# Designing a nanobody against a GIY-YIG domain-containing protein

The target, a GIY-YIG domain-containing protein or one domain of it: MNYTYILRCRDGSLYTGWTNNLEKRLACHNEGKGAKYTRARRPVELAYYETFQTKEEAMRREWEIKRMTRAGKILLIEKQWKSGKK

The starting nanobody, numbered sequentially rather than by an antibody scheme: QLQLVESGGGLVQAGGSMRLSCAASRNSKLILAGWHRQAPGKQRELVAKILLSYISYADSVKGRFTISRDNTKNTVYLQMNSLKVEDTAVYYCAASSETSGVMYWGQGTQVTVSS

A model of the two together, with the target as the first chain:
């Protein structure tokens, strides 16, 4: 399973990435081994995720989300909680 | 598919405590879990959420409610203390798993706080 995710950093900024293991990747970010941006802004927290069957799909979605405004990313996070199945 | 079953609701006096439970029917690790509530005539609101290790609360319940989970039981809890009449609502569990980003919802459990 491949994931596109948004992290909320200590300063409130939003970081977008992709991974095949959310829990391991979050730990890497908080250990200072994830990315330069998040290392300086630890601790970070998972704010949003999507699942994909392929790496390529997750990478494409990462690219799409990175181009969104902050307001657009916040809307995406909020919508995740409003949609769903019973 | 993920199925969620809430329990623990009922009638309680103001100032009292109550613990809600939400059991997931599948042995899938929960990534996102939370509690929503809907009071009569009002829109459903997020009360508390847990996203891996991140926990967040609505301002109206902060300091009174505590969300937690037991990964060995695949169960999410909402401990509600210092209950107020305005906490009266149907409480819904919502969750998603590591294998699907789709949110699943429980059927809801009624919490009634009497004065």
């Amino acid at each position: 399973m491949n994931y596109t995710y948004i992290l909320r950093c200590r300063d409130g900024s939003l970081y977008t990435g992709w991974t095949n293991n959310l829990e391991k990747r979050l730990a890497c970010h908080n250990e200072g081994k994830g990315a330069k941006y998040t290392r300086a802004r630890r601790p970070v927290e998972l704010a949003y995720y999507e699942t994909f069957q392929t790496k390529e799909e997750a990478m494409r979605r990462e690219w799409e989300i990175k181009r969104m405004t902050r307001a657009g990313k916040i809307l995406l996070i909020e919508k995740q909680w409003k949609s769903g199945k019973k | 598919q993920l199925q969620l079953v809430e329990s623990g609701g009922g009638l309680v006096q103001a100032g009292g405590s109550m613990r809600l439970s939400c059991a997931a029917s599948r042995n899938s690790k929960l990534i996102l879990a939370g509690w929503h509530r809907q009071a009569p005539g009002k829109q459903r609101e997020l009360v508390a959420k847990i996203l891996l290790s991140y926990i967040s609360y609505a301002d109206s319940v902060k300091g009174r409610f505590t969300i937690s989970r037991d990964n060995t039981k695949n169960t999410v809890y909402l401990q509600m203390n210092s209950l107020k009449v305005e906490d009266t609502a149907v409480y819904y569990c919502a969750a998603s798993s590591e294998t699907s980003g789709v949110m699943y919802w429980g059927q809801g459990t009624q919490v009634t706080v009497s004065s």

All structures and binding changes here are computed predictions, not measurements.

## The three binding loops

Round 1. Does predicted binding get worse or better with Y54N+S97K+T99Q+Y104F?

Prediction: Worse, most likely. In the starting binder, Tyr54 in CDR2 rests against target Glu45. In CDR3, Ser97 makes a backbone hydrogen bond to target Tyr49, Thr99 grazes target Met1 and Thr51, and Tyr104 lies against target Lys85. The variant cannot be placed reliably on the target, so contacts cannot explain the decline. The starting design remains the reference, meaning the best design so far, on which each round builds.

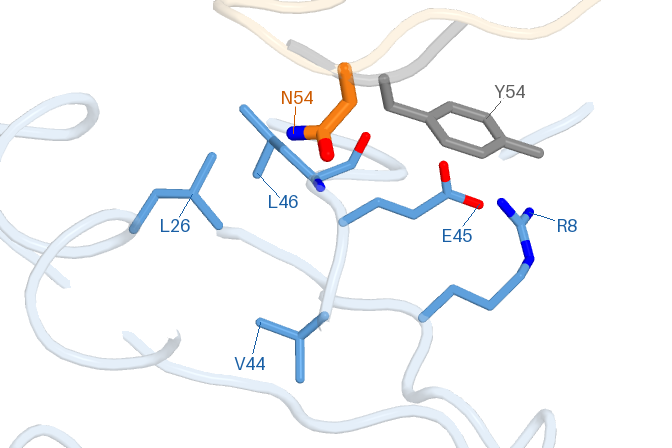
Y54N near target Glu45 and Leu46, with the old side chain gray, the new one orange and target residues blue. In every panel, a dashed line is a polar contact in that particular model; only those that persist from model to model count as bonds in the text.

Round 2. Does L32M enhance modelled binding?

Prediction: Yes, it enhances binding. Leu32 in CDR1 sits against target Tyr49 and Trp81. Methionine keeps both contacts and also reaches target Gln80, suggesting that a longer, flexible, nonpolar chain fits this aromatic patch better. L32M is carried forward.

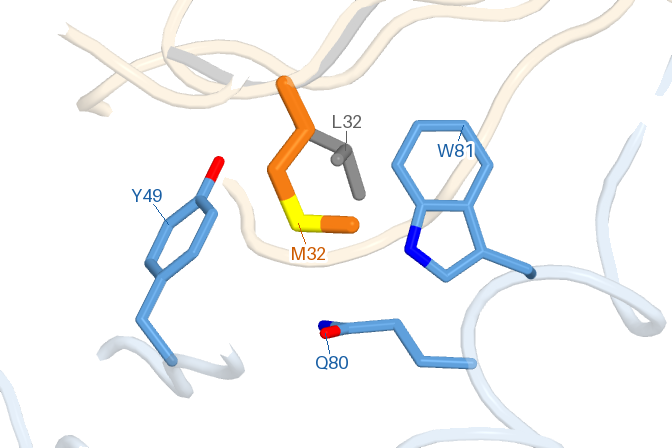
L32M beside target Tyr49, Gln80 and Trp81.

Round 3. Where does Y54S+G101P land relative to the reference?

Prediction: Above it. Binder Pro101 keeps glycine's backbone hydrogen bond to target Gln80 and adds packing against target Tyr49, while the small Ser54 only brushes target Glu45. Binder Met32 also reaches target Leu46. Proline may stiffen CDR3 in a useful shape, though either mutation could supply the gain. Both are kept.

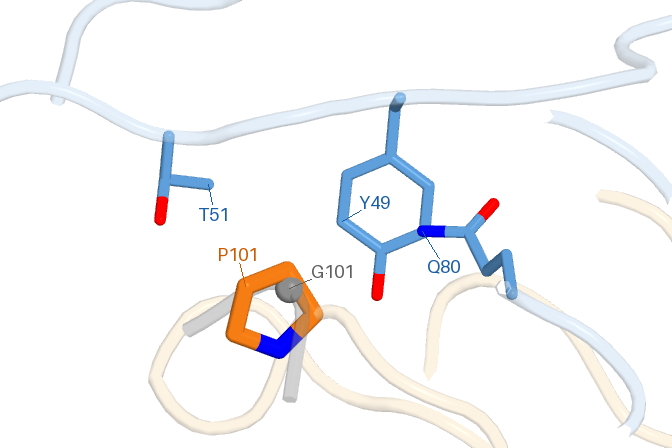
G101P with target Tyr49, Thr51 and Gln80.

Round 4. Compared with the reference, has L52Y+Y104W improved predicted binding?

Prediction: No, binding has declined sharply. Leu52 in CDR2 nestles among target Leu22, Glu23 and Leu26 on a helix and Leu46 on a strand. Tyrosine keeps only the helix contacts, perhaps being too bulky for this leucine-rich site. In CDR3, Tyr104 skims target Ser83, whereas Trp104 leans on target Lys85. The two effects cannot be separated.

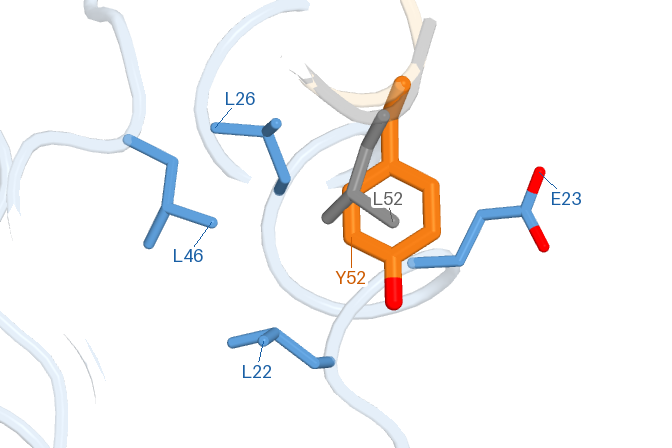
L52Y among target Leu22, Glu23, Leu26 and Leu46.

## Around target Tyr49, Gln80 and Trp81

Round 5. Is binding expected to get worse or better with M32L+P101T?

Prediction: Worse, most likely. Back at binder position 32, leucine touches target Gln80 and Trp81 but gives up Leu46 and Tyr49. Binder Thr101 lies along target Tyr49, Glu50 and Thr51, without proline's backbone bond to Gln80. Round 2 suggests that removing methionine accounts for some of the cost.

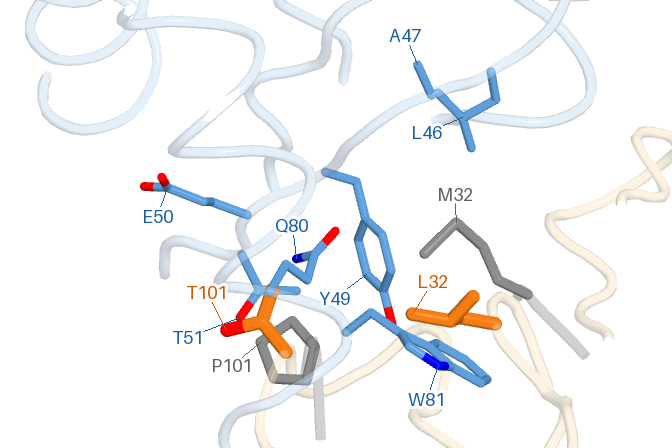
M32L+P101T with target Leu46, Tyr49, Gln80 and Trp81.

Round 6. Does K29R+M32L+S97V+M103V enhance computed binding?

Prediction: No, it greatly reduces binding. Binder Arg29 preserves the salt bridge to target Glu23, and Val97 the backbone bond to target Tyr49. However, Leu32 again loses target Leu46 and Tyr49. Val103 in CDR3 retains target Trp81 but drops methionine's packing and backbone bond with Gln80. Shortening the two methionines is a plausible cause.

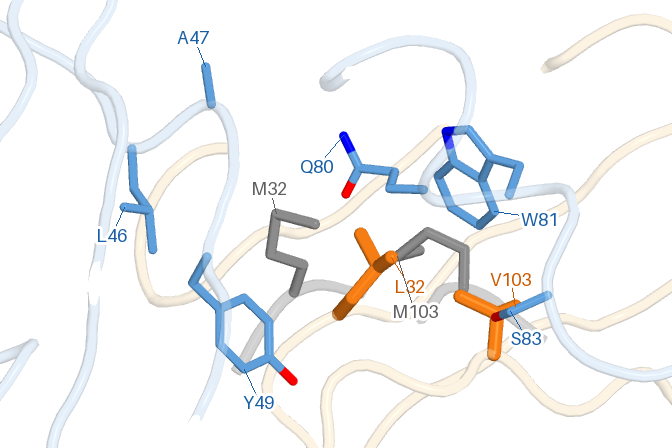
M32L+M103V near target Tyr49, Gln80 and Trp81.

Round 7. Where does S54Y+V102Y stand against the reference?

Prediction: Far below it. Binder Tyr54 restores packing against target Glu45, but Tyr102 finds no stable partner where valine skimmed target Gln80, Ser83 and Gly84. Binder Ser96 stops packing against target Tyr49, and Pro101 loses its bond to target Gln80. One or both rings may shift the loops.

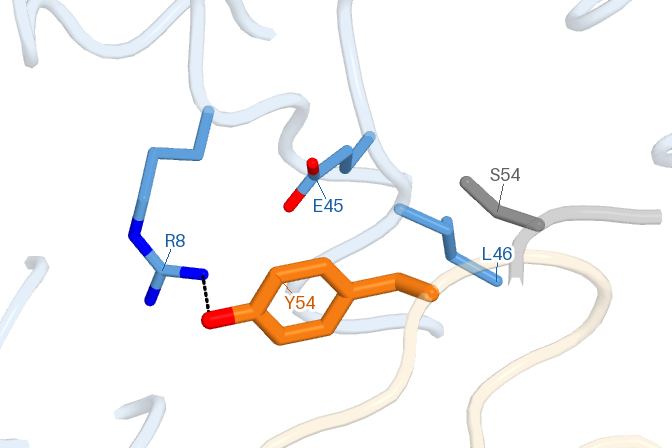
S54Y beside target Arg8, Glu45 and Leu46.

Round 8. Has K29Y+M32W+L51S+V102Q improved modelled binding over the reference?

Prediction: No, binding has declined steeply. Uncharged Tyr29 in CDR1 cannot keep lysine's salt bridge to target Glu23. Binder Trp32 holds methionine's contacts and adds target Ala47, while Ser51 and Gln102 retain only faint contact with target Leu46 and Gln80, respectively. Binder Leu52 also loses target Leu46. Lost charge pairing and crowding by tryptophan could both contribute.

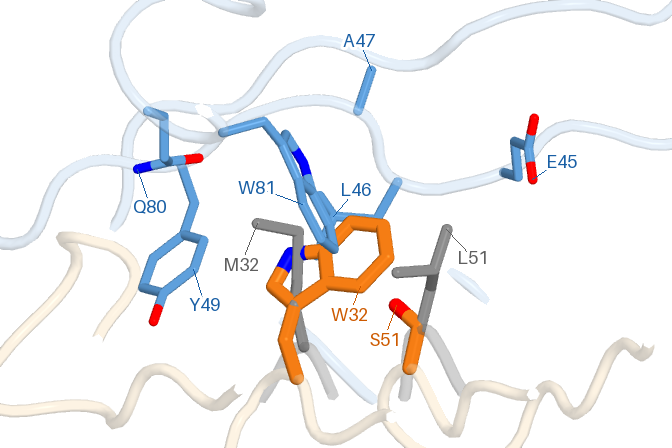
M32W+L51S with target Leu46, Ala47, Tyr49 and Trp81.

## CDR2, CDR3 and the target strand

Round 9. Does S53G make predicted binding worse or better?

Prediction: Most likely worse. Serine and glycine at this CDR2 position both just graze target Leu26, so local contacts do not explain the result. Glycine may loosen the loop. Farther away, binder Met103 loses its backbone bond to target Gln80.

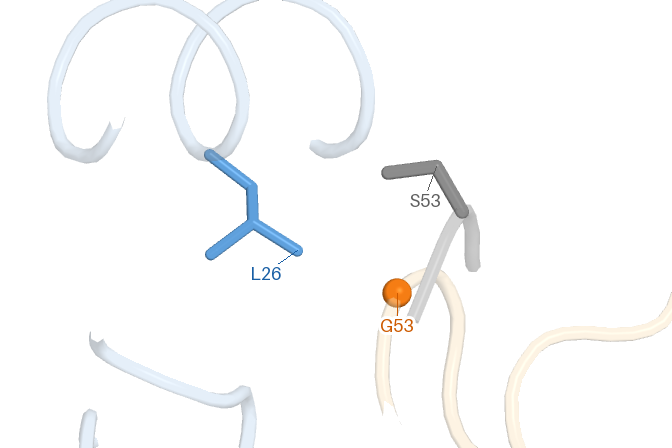
S53G beside target Leu26.

Round 10. Is I55T expected to enhance binding?

Prediction: No, binding is essentially unaltered. Neither isoleucine nor the more polar threonine makes lasting contact with the target from this CDR2 position, which probably explains the tolerance. The reference keeps Ile55.

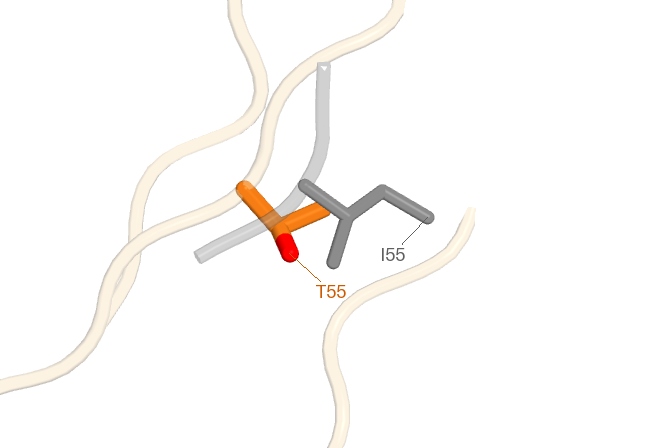
I55T, with no target residue near enough to be drawn.

Round 11. Where does S28I+L51A+S96N+T99D land relative to the reference?

Prediction: Above it. Binder Ala51 settles against target Leu46, which leucine only brushed, and binder Lys49 and Ser54 gain hydrogen bonds to that residue's backbone. The smaller side chain may let CDR2 approach the strand, although no mutation is tested alone here. Binder Asn96 keeps serine's hydrogen bond and packing with target Tyr49, Asp99 gains a light touch on target Thr51, and position 28 still has no stable partner. All four mutations are carried forward.

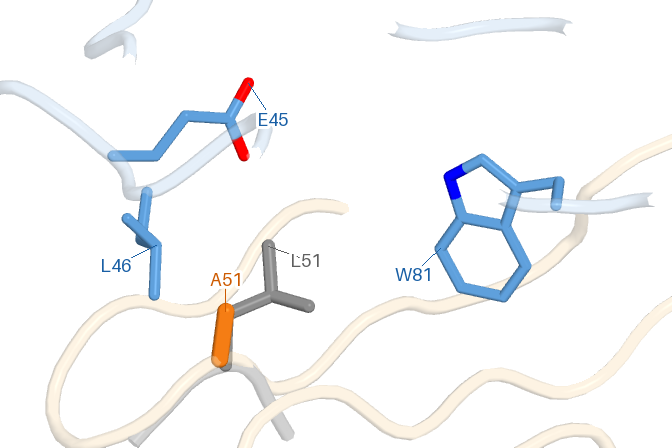
L51A with target Glu45, Leu46 and Trp81.

Round 12. Compared with the reference, has S100D improved computed binding?

Prediction: No, binding has declined. Ser100 in CDR3 makes a backbone hydrogen bond to target Tyr49, which aspartate scarcely contacts. Another negative charge beside binder Glu98 and Asp99 may distort the loop, showing how a side chain could cost a backbone bond.

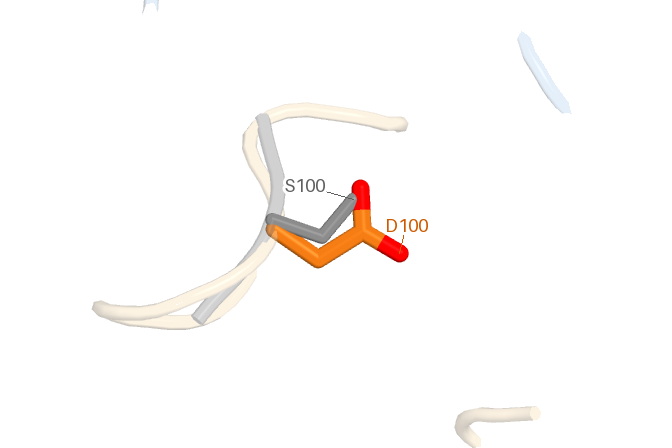
S100D, with no target residue close enough to appear.

Round 13. Does modelled binding get worse or better with S56K?

Prediction: Most likely neither. Ser56 in CDR2 hydrogen-bonds to target Glu45, and lysine replaces that bond with packing and a salt bridge. Binder Lys49 meanwhile loses its own bridge to the same glutamate, so the changes may offset each other. Ser56 stays.

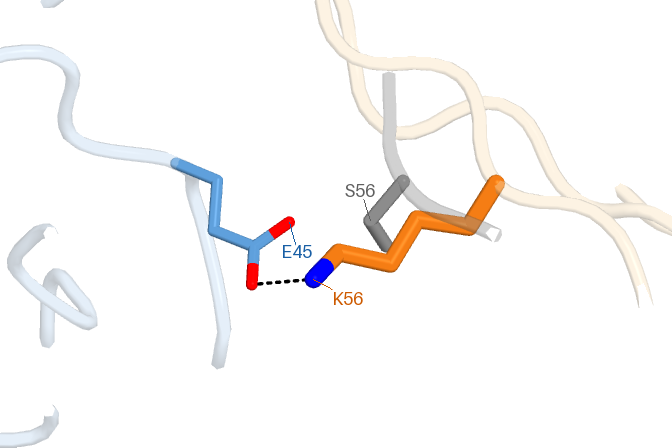
S56K beside target Glu45.

Round 14. Does S56G enhance predicted binding?

Prediction: No, binding is about the same. Glycine removes the binder's hydroxyl and the hydrogen bond to target Glu45, while binder Met103 gains a backbone bond with target Lys85. Since serine, lysine and glycine fare alike, position 56 appears to matter little. The reference is unchanged.

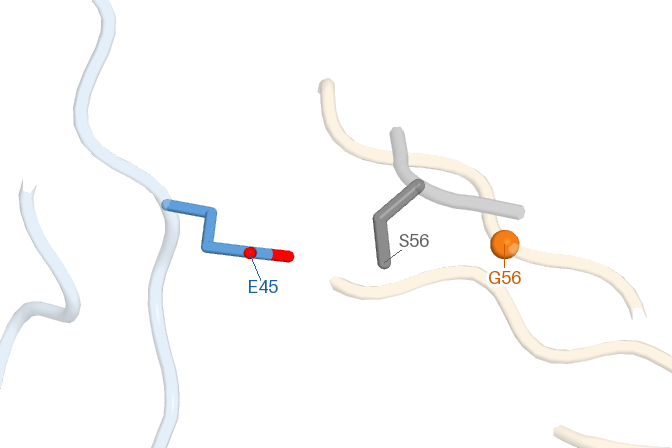
S56G near target Glu45.

## The surface between target Glu45 and Trp81

Round 15. Where does M32V+A51I sit relative to the reference?

Prediction: Far below it. Binder Met32 spans target Ala47, Tyr49 and Trp81, whereas the short, branched valine reaches only Trp81. Binder Ile51 touches target Leu46 as alanine does, but needs more room. Lost reach and added bulk may both count. Binder Lys49 also loses its bonds to the strand, but that happens without a net penalty in rounds 13 and 14.

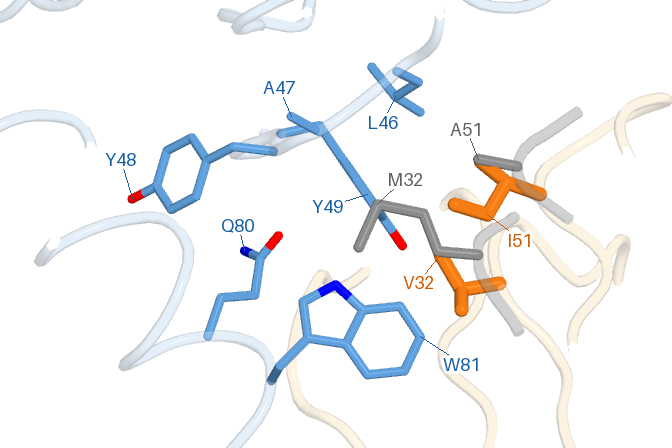
M32V+A51I with target Leu46, Ala47, Tyr49 and Trp81.

Round 16. Has S97M+M103L improved expected binding over the reference?

Prediction: No, binding has declined. Binder Met97 keeps the backbone bond to target Tyr49. Binder Leu103 still rests on target Trp81, while its backbone bonding moves from target Ser83 and Gly84 to Lys85. These modest shifts do not clearly explain the loss.

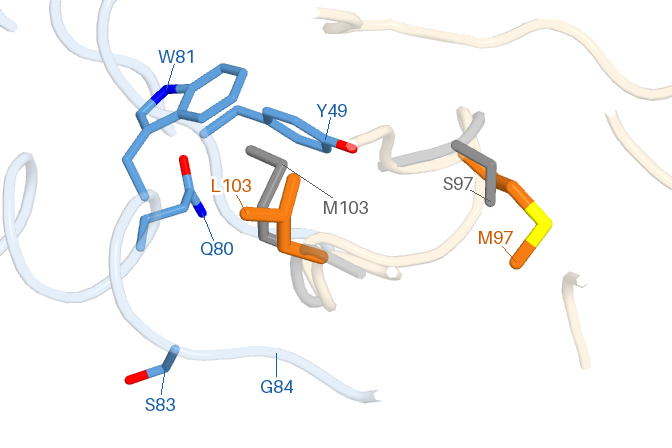
S97M+M103L near target Tyr49, Trp81, Ser83 and Gly84.

Round 17. Is predicted binding worse or better with A33D+S54R?

Prediction: Much worse, most likely. Ala33 in CDR1 lightly touches target Trp81, and aspartate loses that contact while bringing charge near a nonpolar patch. Binder Arg54 keeps target Glu45 and adds Pro43, but its hydrogen bond moves from the backbone of target Leu46 to that of Val44. Binder Ala51 also loses target Leu46, suggesting that CDR2 is displaced. Either mutation could be responsible.

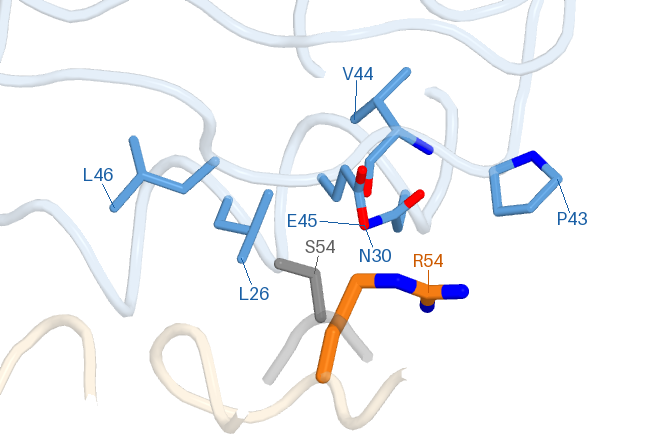
S54R along target Pro43, Val44, Glu45 and Leu46.

Round 18. Does G34I enhance modelled binding?

Prediction: Yes, it enhances binding. Gly34 in CDR1 hardly reaches target Trp81, whereas isoleucine presses against it, probably filling a gap beside the ring. Binder Ala51 also gains contact with that tryptophan as binder His36 loses it, and Met32 adds target Tyr48 and Gln80. G34I is kept.

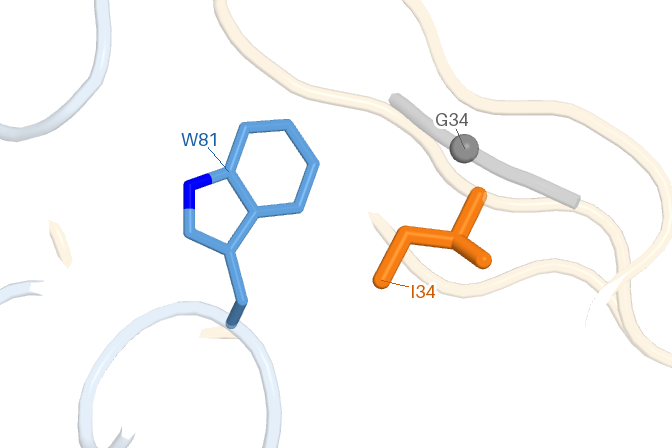
G34I beside target Trp81.

## The whole interface

The best design overall carries S28I+L32M+G34I+L51A+Y54S+S96N+T99D+G101P. It is predicted to bind far better than the starting nanobody, and its interface is modelled with confidence.

Its sequence: QLQLVESGGGLVQAGGSMRLSCAASRNIKLIMAIWHRQAPGKQRELVAKIALSSISYADSVKGRFTISRDNTKNTVYLQMNSLKVEDTAVYYCAANSEDSPVMYWGQGTQVTVSS

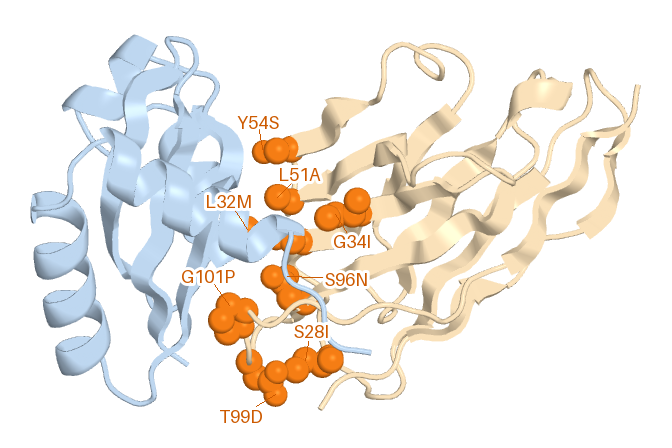
The final complex, with the target pale blue, the binder pale orange and side chains that differ from the start as orange spheres.

## What this target wants from a binder

The predictions favor close nonpolar packing over target Leu46, Tyr49 and Trp81. The clearest evidence, from single mutations, supports a long, flexible methionine at binder position 32 and isoleucine rather than glycine at 34.

In CDR2, they favor small residues, Ala51 and Ser54, against the target strand, with Leu52 bridging strand and helix. In CDR3, Asn96 and Pro101 lie against target Tyr49, while Ser97 and Ser100 make backbone bonds to it. At the edges, positively charged binder Lys29 and Arg69 pair with target Glu23, and binder Met103 and Trp105 bond backbone to backbone with target Lys85. These features rest mostly on grouped mutations or modelled contacts alone, so they are less certain.

The predictions argue against glycine at binder position 53 and aspartate at 100. With less certainty, they also discourage branched or very bulky residues at 32, large ones at 51 and 54, tyrosine at 52, aspartate at 33, and removing the charge at 29 or the methionine at 103. Positions 55 and 56 tolerate the mutations tried but gain nothing from them.